# Mutating a minibinder against an E. coli YhcH/YjgK/YiaL family protein

A lysine on a helix marks this site on the target, a YhcH/YjgK/YiaL family protein from Escherichia coli. Its charged tip pairs with an aspartate of the 69-residue starting minibinder, while hydrophobic binder side chains gather around it.

Target sequence: MFTSKLNEINKFKFIDRDLLAIIDFSRKLIINCQDTGKYDINEDAFIIIADDYTDAPDKKKWEVHEQYIDIQILLSGREYIGFTNSSMVVEENYLNEKDIAFGSIQSNENILLLEPGELAIFYPGEPHRPLCSKGKRELVKKAIVKVHKRVLDK

Starting binder: LEAFIERQPAELRPLLRDFAPLIRHVMAEYNDEIDLDDPRDVDRVFLRLDGLFAHGPDADRLYRALRAR

That lysine, target K98, meets binder helix 2 and the loop after helix 3, while binder helices 3 and 4 lie against the target's strands. All structures and outcomes here come from comparing computed models, and none is measured. Each trial mutates the parent sequence, meaning the best binder so far, and only an improvement is carried forward. Mutations come in pairs, so explanations are inferences.

## Trial 1: L47E/R64Q

Is L47E/R64Q worth synthesizing for tighter binding?

Result: No, it is predicted to bind far worse. In helix 3, binder L47 rests on target G37, I48 and A50, while R64 in helix 4 pairs with target D40. The variant has no reliable pose, plausibly because it puts a charge on a nonpolar patch and gives up a salt bridge.

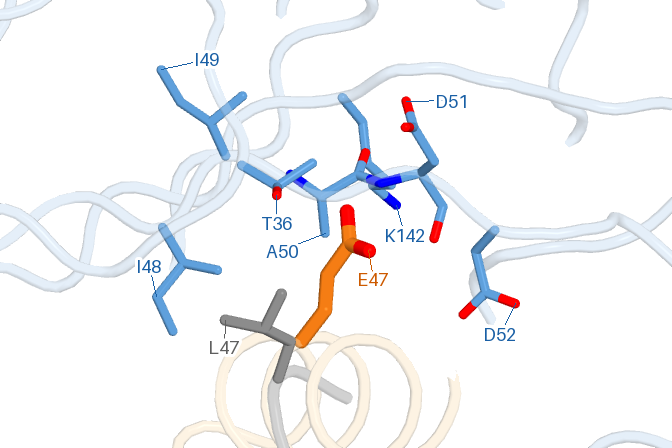
L47E laid onto the parent's pose near target I48 and A50, with the old side chain gray, the new one orange and target residues blue. Only one of the repeated predictions is pictured each time, with dashes for its possible hydrogen bonds; the description keeps to bonds found in a majority of the models.

## Trial 2: L47M/F53I

Does L47M/F53I weaken binding?

Result: No, it strengthens predicted binding, and both mutations are kept. The binder's flexible M47 retains target A50 and trades G37 and I48 for T36. Binder loop residue F53 lies against target K98 and I100, whereas I53 only grazes them. Some polar contacts also disappear, so the contacts do not explain the gain.

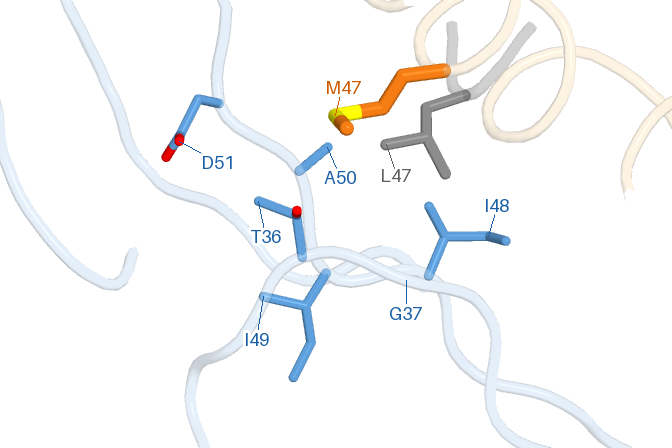
L47M beside target T36, G37, I48 and A50.

## Trial 3: H25D/G51R

Is this binder improved by H25D/G51R?

Result: It appears not; predicted binding worsens greatly. Binder H25, in helix 2, hydrogen-bonds to target E92, and the backbone of binder G51, in helix 3, to target K146. The variant cannot be placed with confidence. Each new side chain could face a like charge, and arginine may not fit where glycine sits.

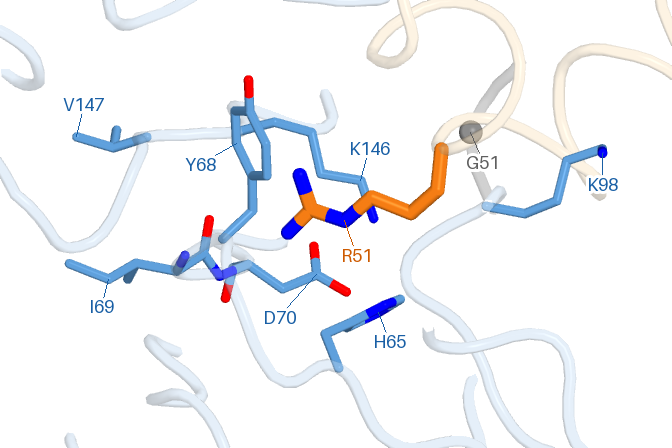
G51R laid onto the parent's pose near target H65, Y68 and K146.

## Trial 4: E29D/N31W

Does E29D/N31W hold onto the target as well as before?

Result: No, it is expected to hold less well. Binder D29 gains a salt bridge with target K60, and binder loop position 31 moves from target K59 to Y53 and R137. However, binder E33 and R48 lose their salt bridges to target R137 and E63, which may outweigh those gains.

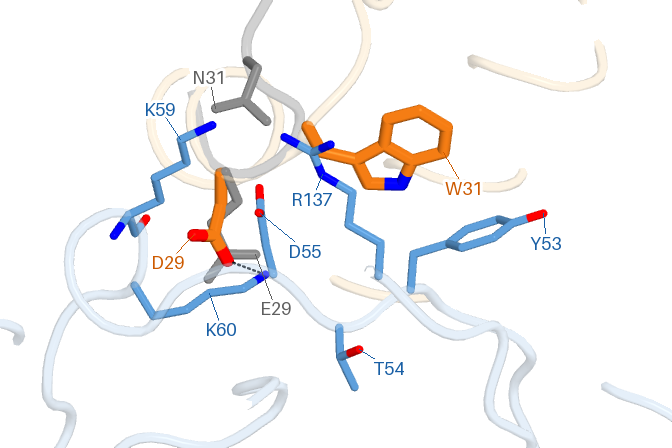
N31W and E29D near target Y53, K60 and R137, with the old binder laid onto the new pose.

## Trial 5: A54I/H55N

Is a colleague right that A54I/H55N binds more poorly than the parent sequence?

Result: Yes, the prediction agrees. In the binder's loop, position 54 still meets target Y68, D99 and the K98 backbone, and position 55 still meets target K38 and F46. These unchanged contacts leave the decline unexplained.

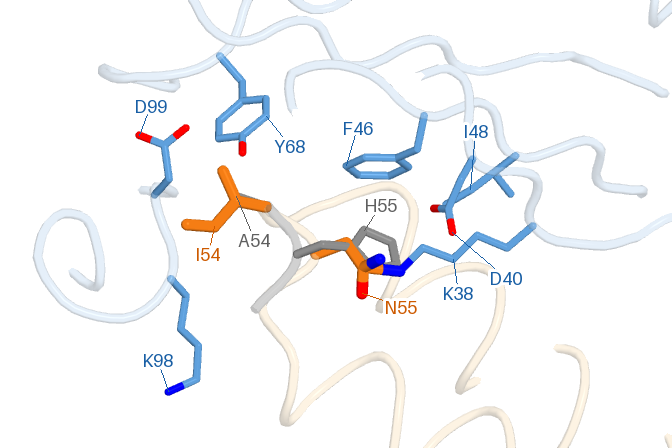
A54I and H55N among target K38, F46, Y68, K98 and D99.

## Trial 6: D18E/F19H

Is D18E/F19H worth making if the goal is tighter binding?

Result: Likely yes; predicted binding improves, and both mutations join the parent sequence. In binder helix 2, the longer E18 keeps the salt bridge to target K98 and now lies against it too. Binder H19 preserves packing there and adds a hydrogen bond. Closer engagement of this lysine may explain the gain.

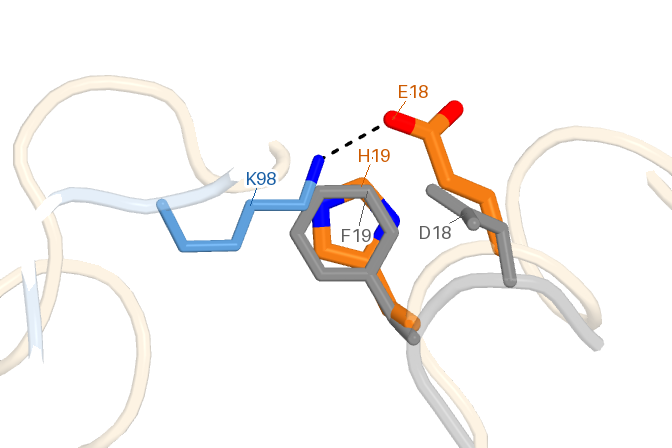
F19H and D18E beside target K98.

## Trial 7: P21F/G51D

Does P21F/G51D weaken binding?

Result: Yes, the predicted loss is large. In the parent sequence, P21 of helix 2 rests on target Y94, and the binder's G51 backbone bonds to target K146. No dependable pose emerges. Aspartate fares like arginine at position 51, suggesting limited room whatever the charge, though the bulky F21 could also be responsible.

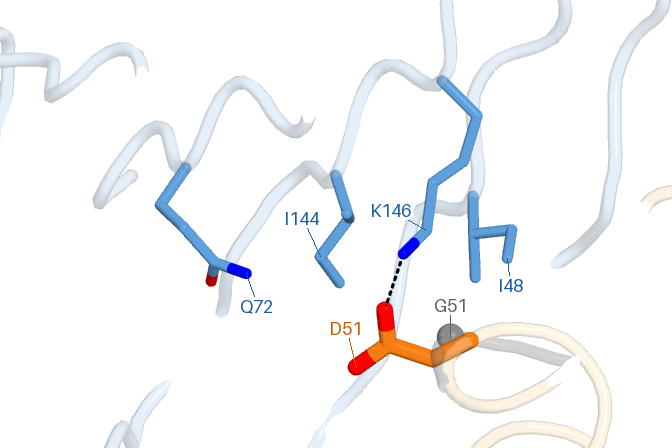
G51D near target I48, Q72, I144 and K146.

## Trial 8: E18I/E29P

Does E18I/E29P improve the binder?

Result: It appears not; modelled binding is far worse. Binder E18 and E29 form salt bridges with target K98 and K60, which neither replacement can make. Proline may also distort helix 2. The pose shifts, taking binder P21 off target Y94 and binder L22 off target F102.

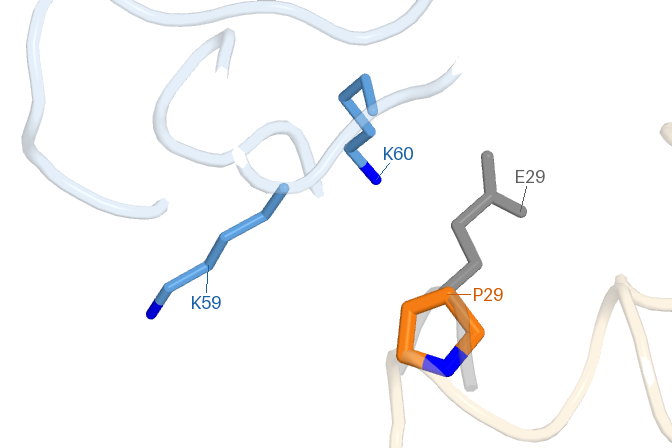
E29P beside target K59 and K60.

## Trial 9: E33D/R44Y

Does E33D/R44Y grip the target as well as the parent sequence does?

Result: No, its predicted grip is much weaker. Binder loop residue E33 pairs with target R137, while R44 in helix 3 only brushes target Y53. Aspartate may fall short and tyrosine may crowd the surface, but without a trustworthy pose both ideas are tentative.

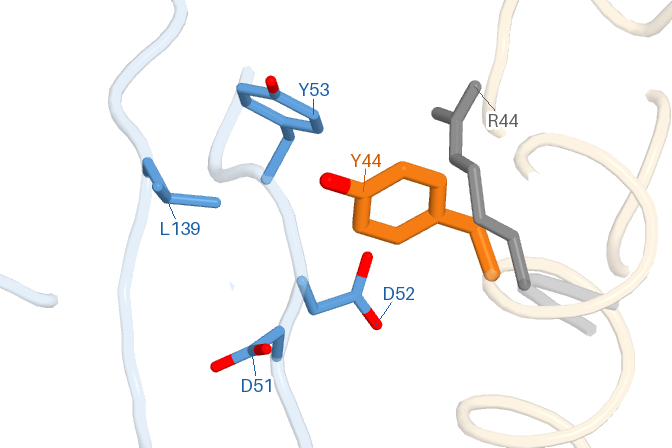
R44Y near target D51, D52, Y53 and L139.

## Trial 10: H25E/N31G

A colleague expects H25E/N31G to bind more poorly. Is that so?

Result: Yes, far more poorly in the prediction. Binder E25 gains a salt bridge to target K61, but replaces histidine's hydrogen bond to target E92 with a likely repulsion. Binder G31 gives up asparagine's hydrogen bond to target D55 and its contact with K59.

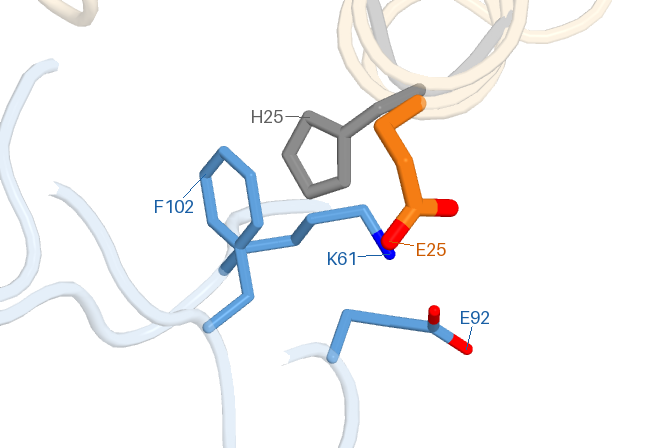
H25E among target K61, E92 and F102.

## Trial 11: H19F/D50H

Would H19F/D50H be worth synthesizing for higher affinity?

Result: Likely yes; predicted binding is far better, and both mutations are kept. Binder position 19 returns to phenylalanine, touching target K98 without the hydrogen bond. In helix 3, H50 contacts target I48 as aspartate does, and a largely neutral ring may suit that nonpolar neighbor better. Binder L22 also reaches target I100. Neither mutation can take sole credit.

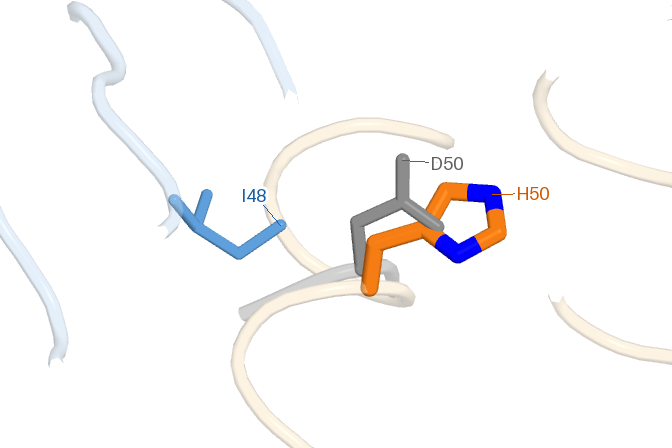
D50H beside target I48.

## Trial 12: L22D/A54M

Is binding weakened by L22D/A54M?

Result: Yes, predicted binding falls sharply. Binder L22, in helix 2, nestles among target Y94, K98, I100 and F102, and binder A54 sits against target Y68. The variant finds no convincing placement. Burying aspartate in that largely hydrophobic cluster is probably costly, and methionine may crowd the loop.

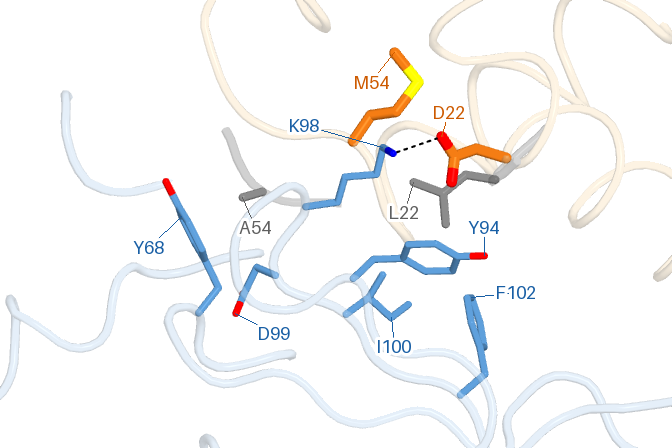
L22D and A54M near target Y68, Y94, K98, I100 and F102.

## Trial 13: E18Y/Y63D

Is the binder improved by E18Y/Y63D?

Result: It appears not; computed binding worsens. Binder Y18 still touches target K98 but cannot form the salt bridge. In helix 4, D63 stays against target K38 but loses tyrosine's hydrogen bond to that residue's backbone and its contact with target G37. A complementary charge apparently does not compensate.

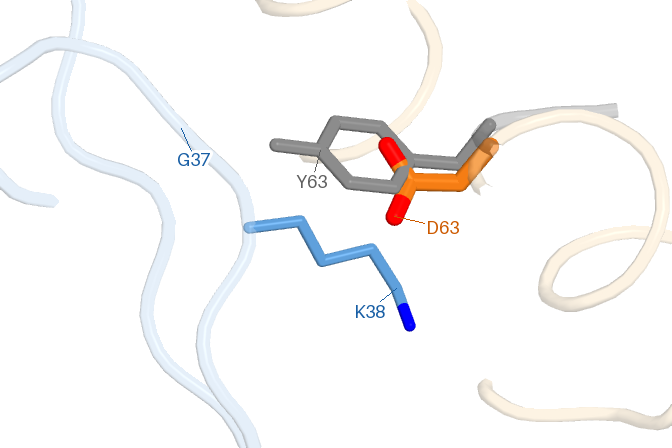
Y63D beside target G37 and K38.

## Trial 14: M47L/I53F

Does M47L/I53F hold on as well as before?

Result: No, it is predicted to hold far less well. Restoring the starting residues returns binder L47 to target I48 and A50, and binder F53 to target I100. Yet binder L22 loses target I100, and binder Y63 loses target G37 and its bond to the K38 backbone. Local packing may come at the neighbors' expense; the outcome agrees with trial 2.

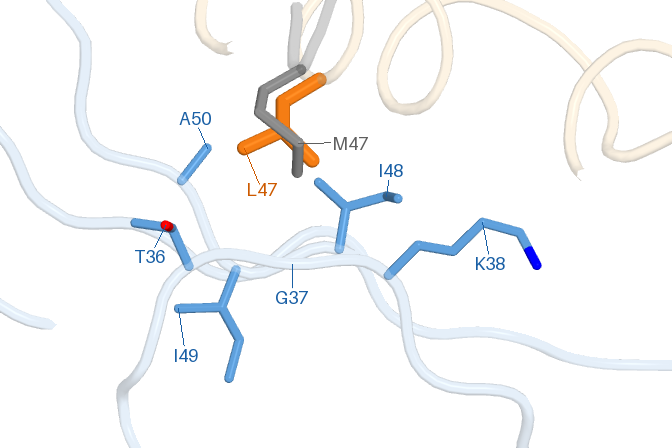
M47L near target G37, I48 and A50.

## Trial 15: L22W/N31Y

Is it true, as a colleague thinks, that L22W/N31Y binds more poorly?

Result: Yes, by a wide predicted margin. Binder W22 keeps target Y94 and K98 but loses I100 and F102, suggesting that tryptophan is too large to settle where leucine does. Binder Y31 makes no lasting contact, forfeiting the hydrogen bond to target D55.

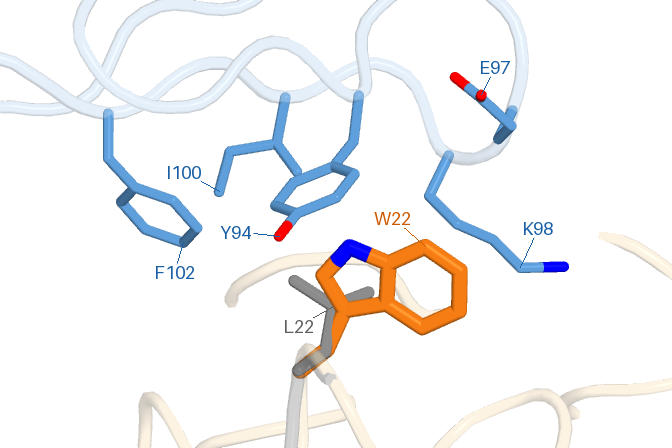
L22W near target Y94, K98, I100 and F102.

## Trial 16: Y30K/F46L

Is Y30K/F46L worth synthesizing for tighter binding?

Result: Likely yes; modelled binding improves, and both mutations are carried forward. In binder helix 2, K30 replaces tyrosine's hydrogen bond to target D52 with a salt bridge. That pairing is a plausible cause, although binder position 46, which has no steady target contact either way, could act through the packing of helix 3.

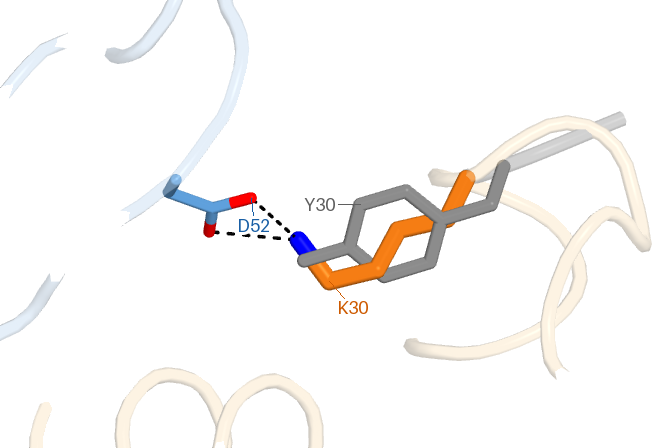
Y30K beside target D52.

## Trial 17: R48D/A54V

Does R48D/A54V weaken binding?

Result: Yes, severely in the model. Binder R48, in helix 3, pairs with target E63 and leans on L131. Aspartate loses both and sits near target D52, probably repelling it. Binder V54 keeps alanine's contacts and adds packing against target K98 and D99, so the charge reversal is the more visible suspect.

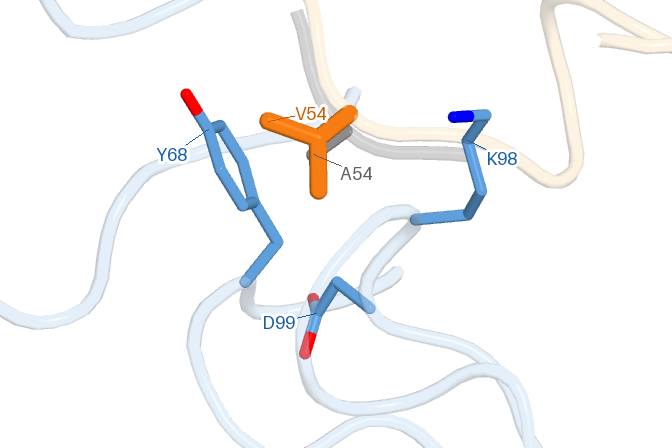
A54V near target Y68, K98 and D99.

## Trial 18: L22V/M47R

Does L22V/M47R make a better binder?

Result: It appears not; predicted binding is much worse. The binder's shorter V22 reaches only target Y94, losing K98, I100 and F102. Binder R47 hydrogen-bonds to target T36 but leaves G37 and I48. Lost nonpolar packing at both patches likely accounts for the drop.

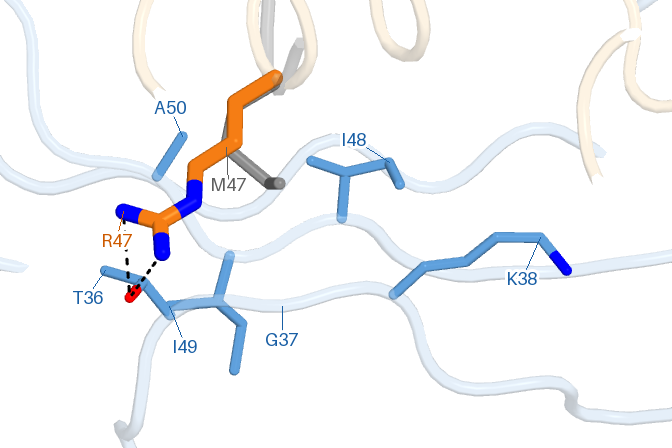
M47R near target T36, G37, I48 and A50.

## What this target wants from a binder

The best design comes from trial 16. It carries D18E/Y30K/F46L/M47 in place of L47, together with D50H/F53I, and is predicted to bind far better than the start, with a confidently modelled interface.

Final binder: LEAFIERQPAELRPLLREFAPLIRHVMAEKNDEIDLDDPRDVDRVLMRLHGLIAHGPDADRLYRALRAR

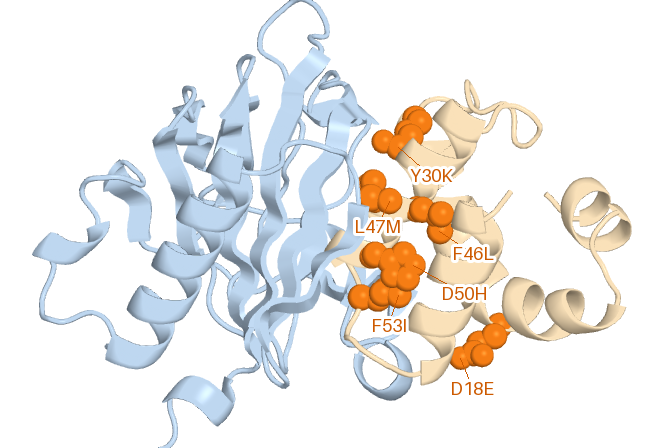
The final complex, with the target pale blue, the binder pale orange and side chains that differ from the start as orange spheres.

The predictions favor medium-sized hydrophobic side chains on the binder: L22 in the target's Y94, K98, I100 and F102 cluster, and M47, accompanied by I53, over target T36, G37, I48 and A50. Binder E18 and F19 flank target K98, binder H50 covers target I48, and binder Y63 reaches the target's K38 backbone.

Around these, the predictions favor matched polar partners: binder K30 with target D52, binder R48 with target E63, binder E33 with target R137, binder H25 with target E92, and binder N31 with target D55. Binder G51 and A54, which bond through their backbones, seem best left small.

Although no mutation is tested alone, the predictions argue against acids at binder positions 22, 25 and 48, either charge at 47 or 51, proline at 29, and replacing L22 with something shorter or much bulkier. Added contacts are not enough when they cost the binder its packing and salt bridges elsewhere.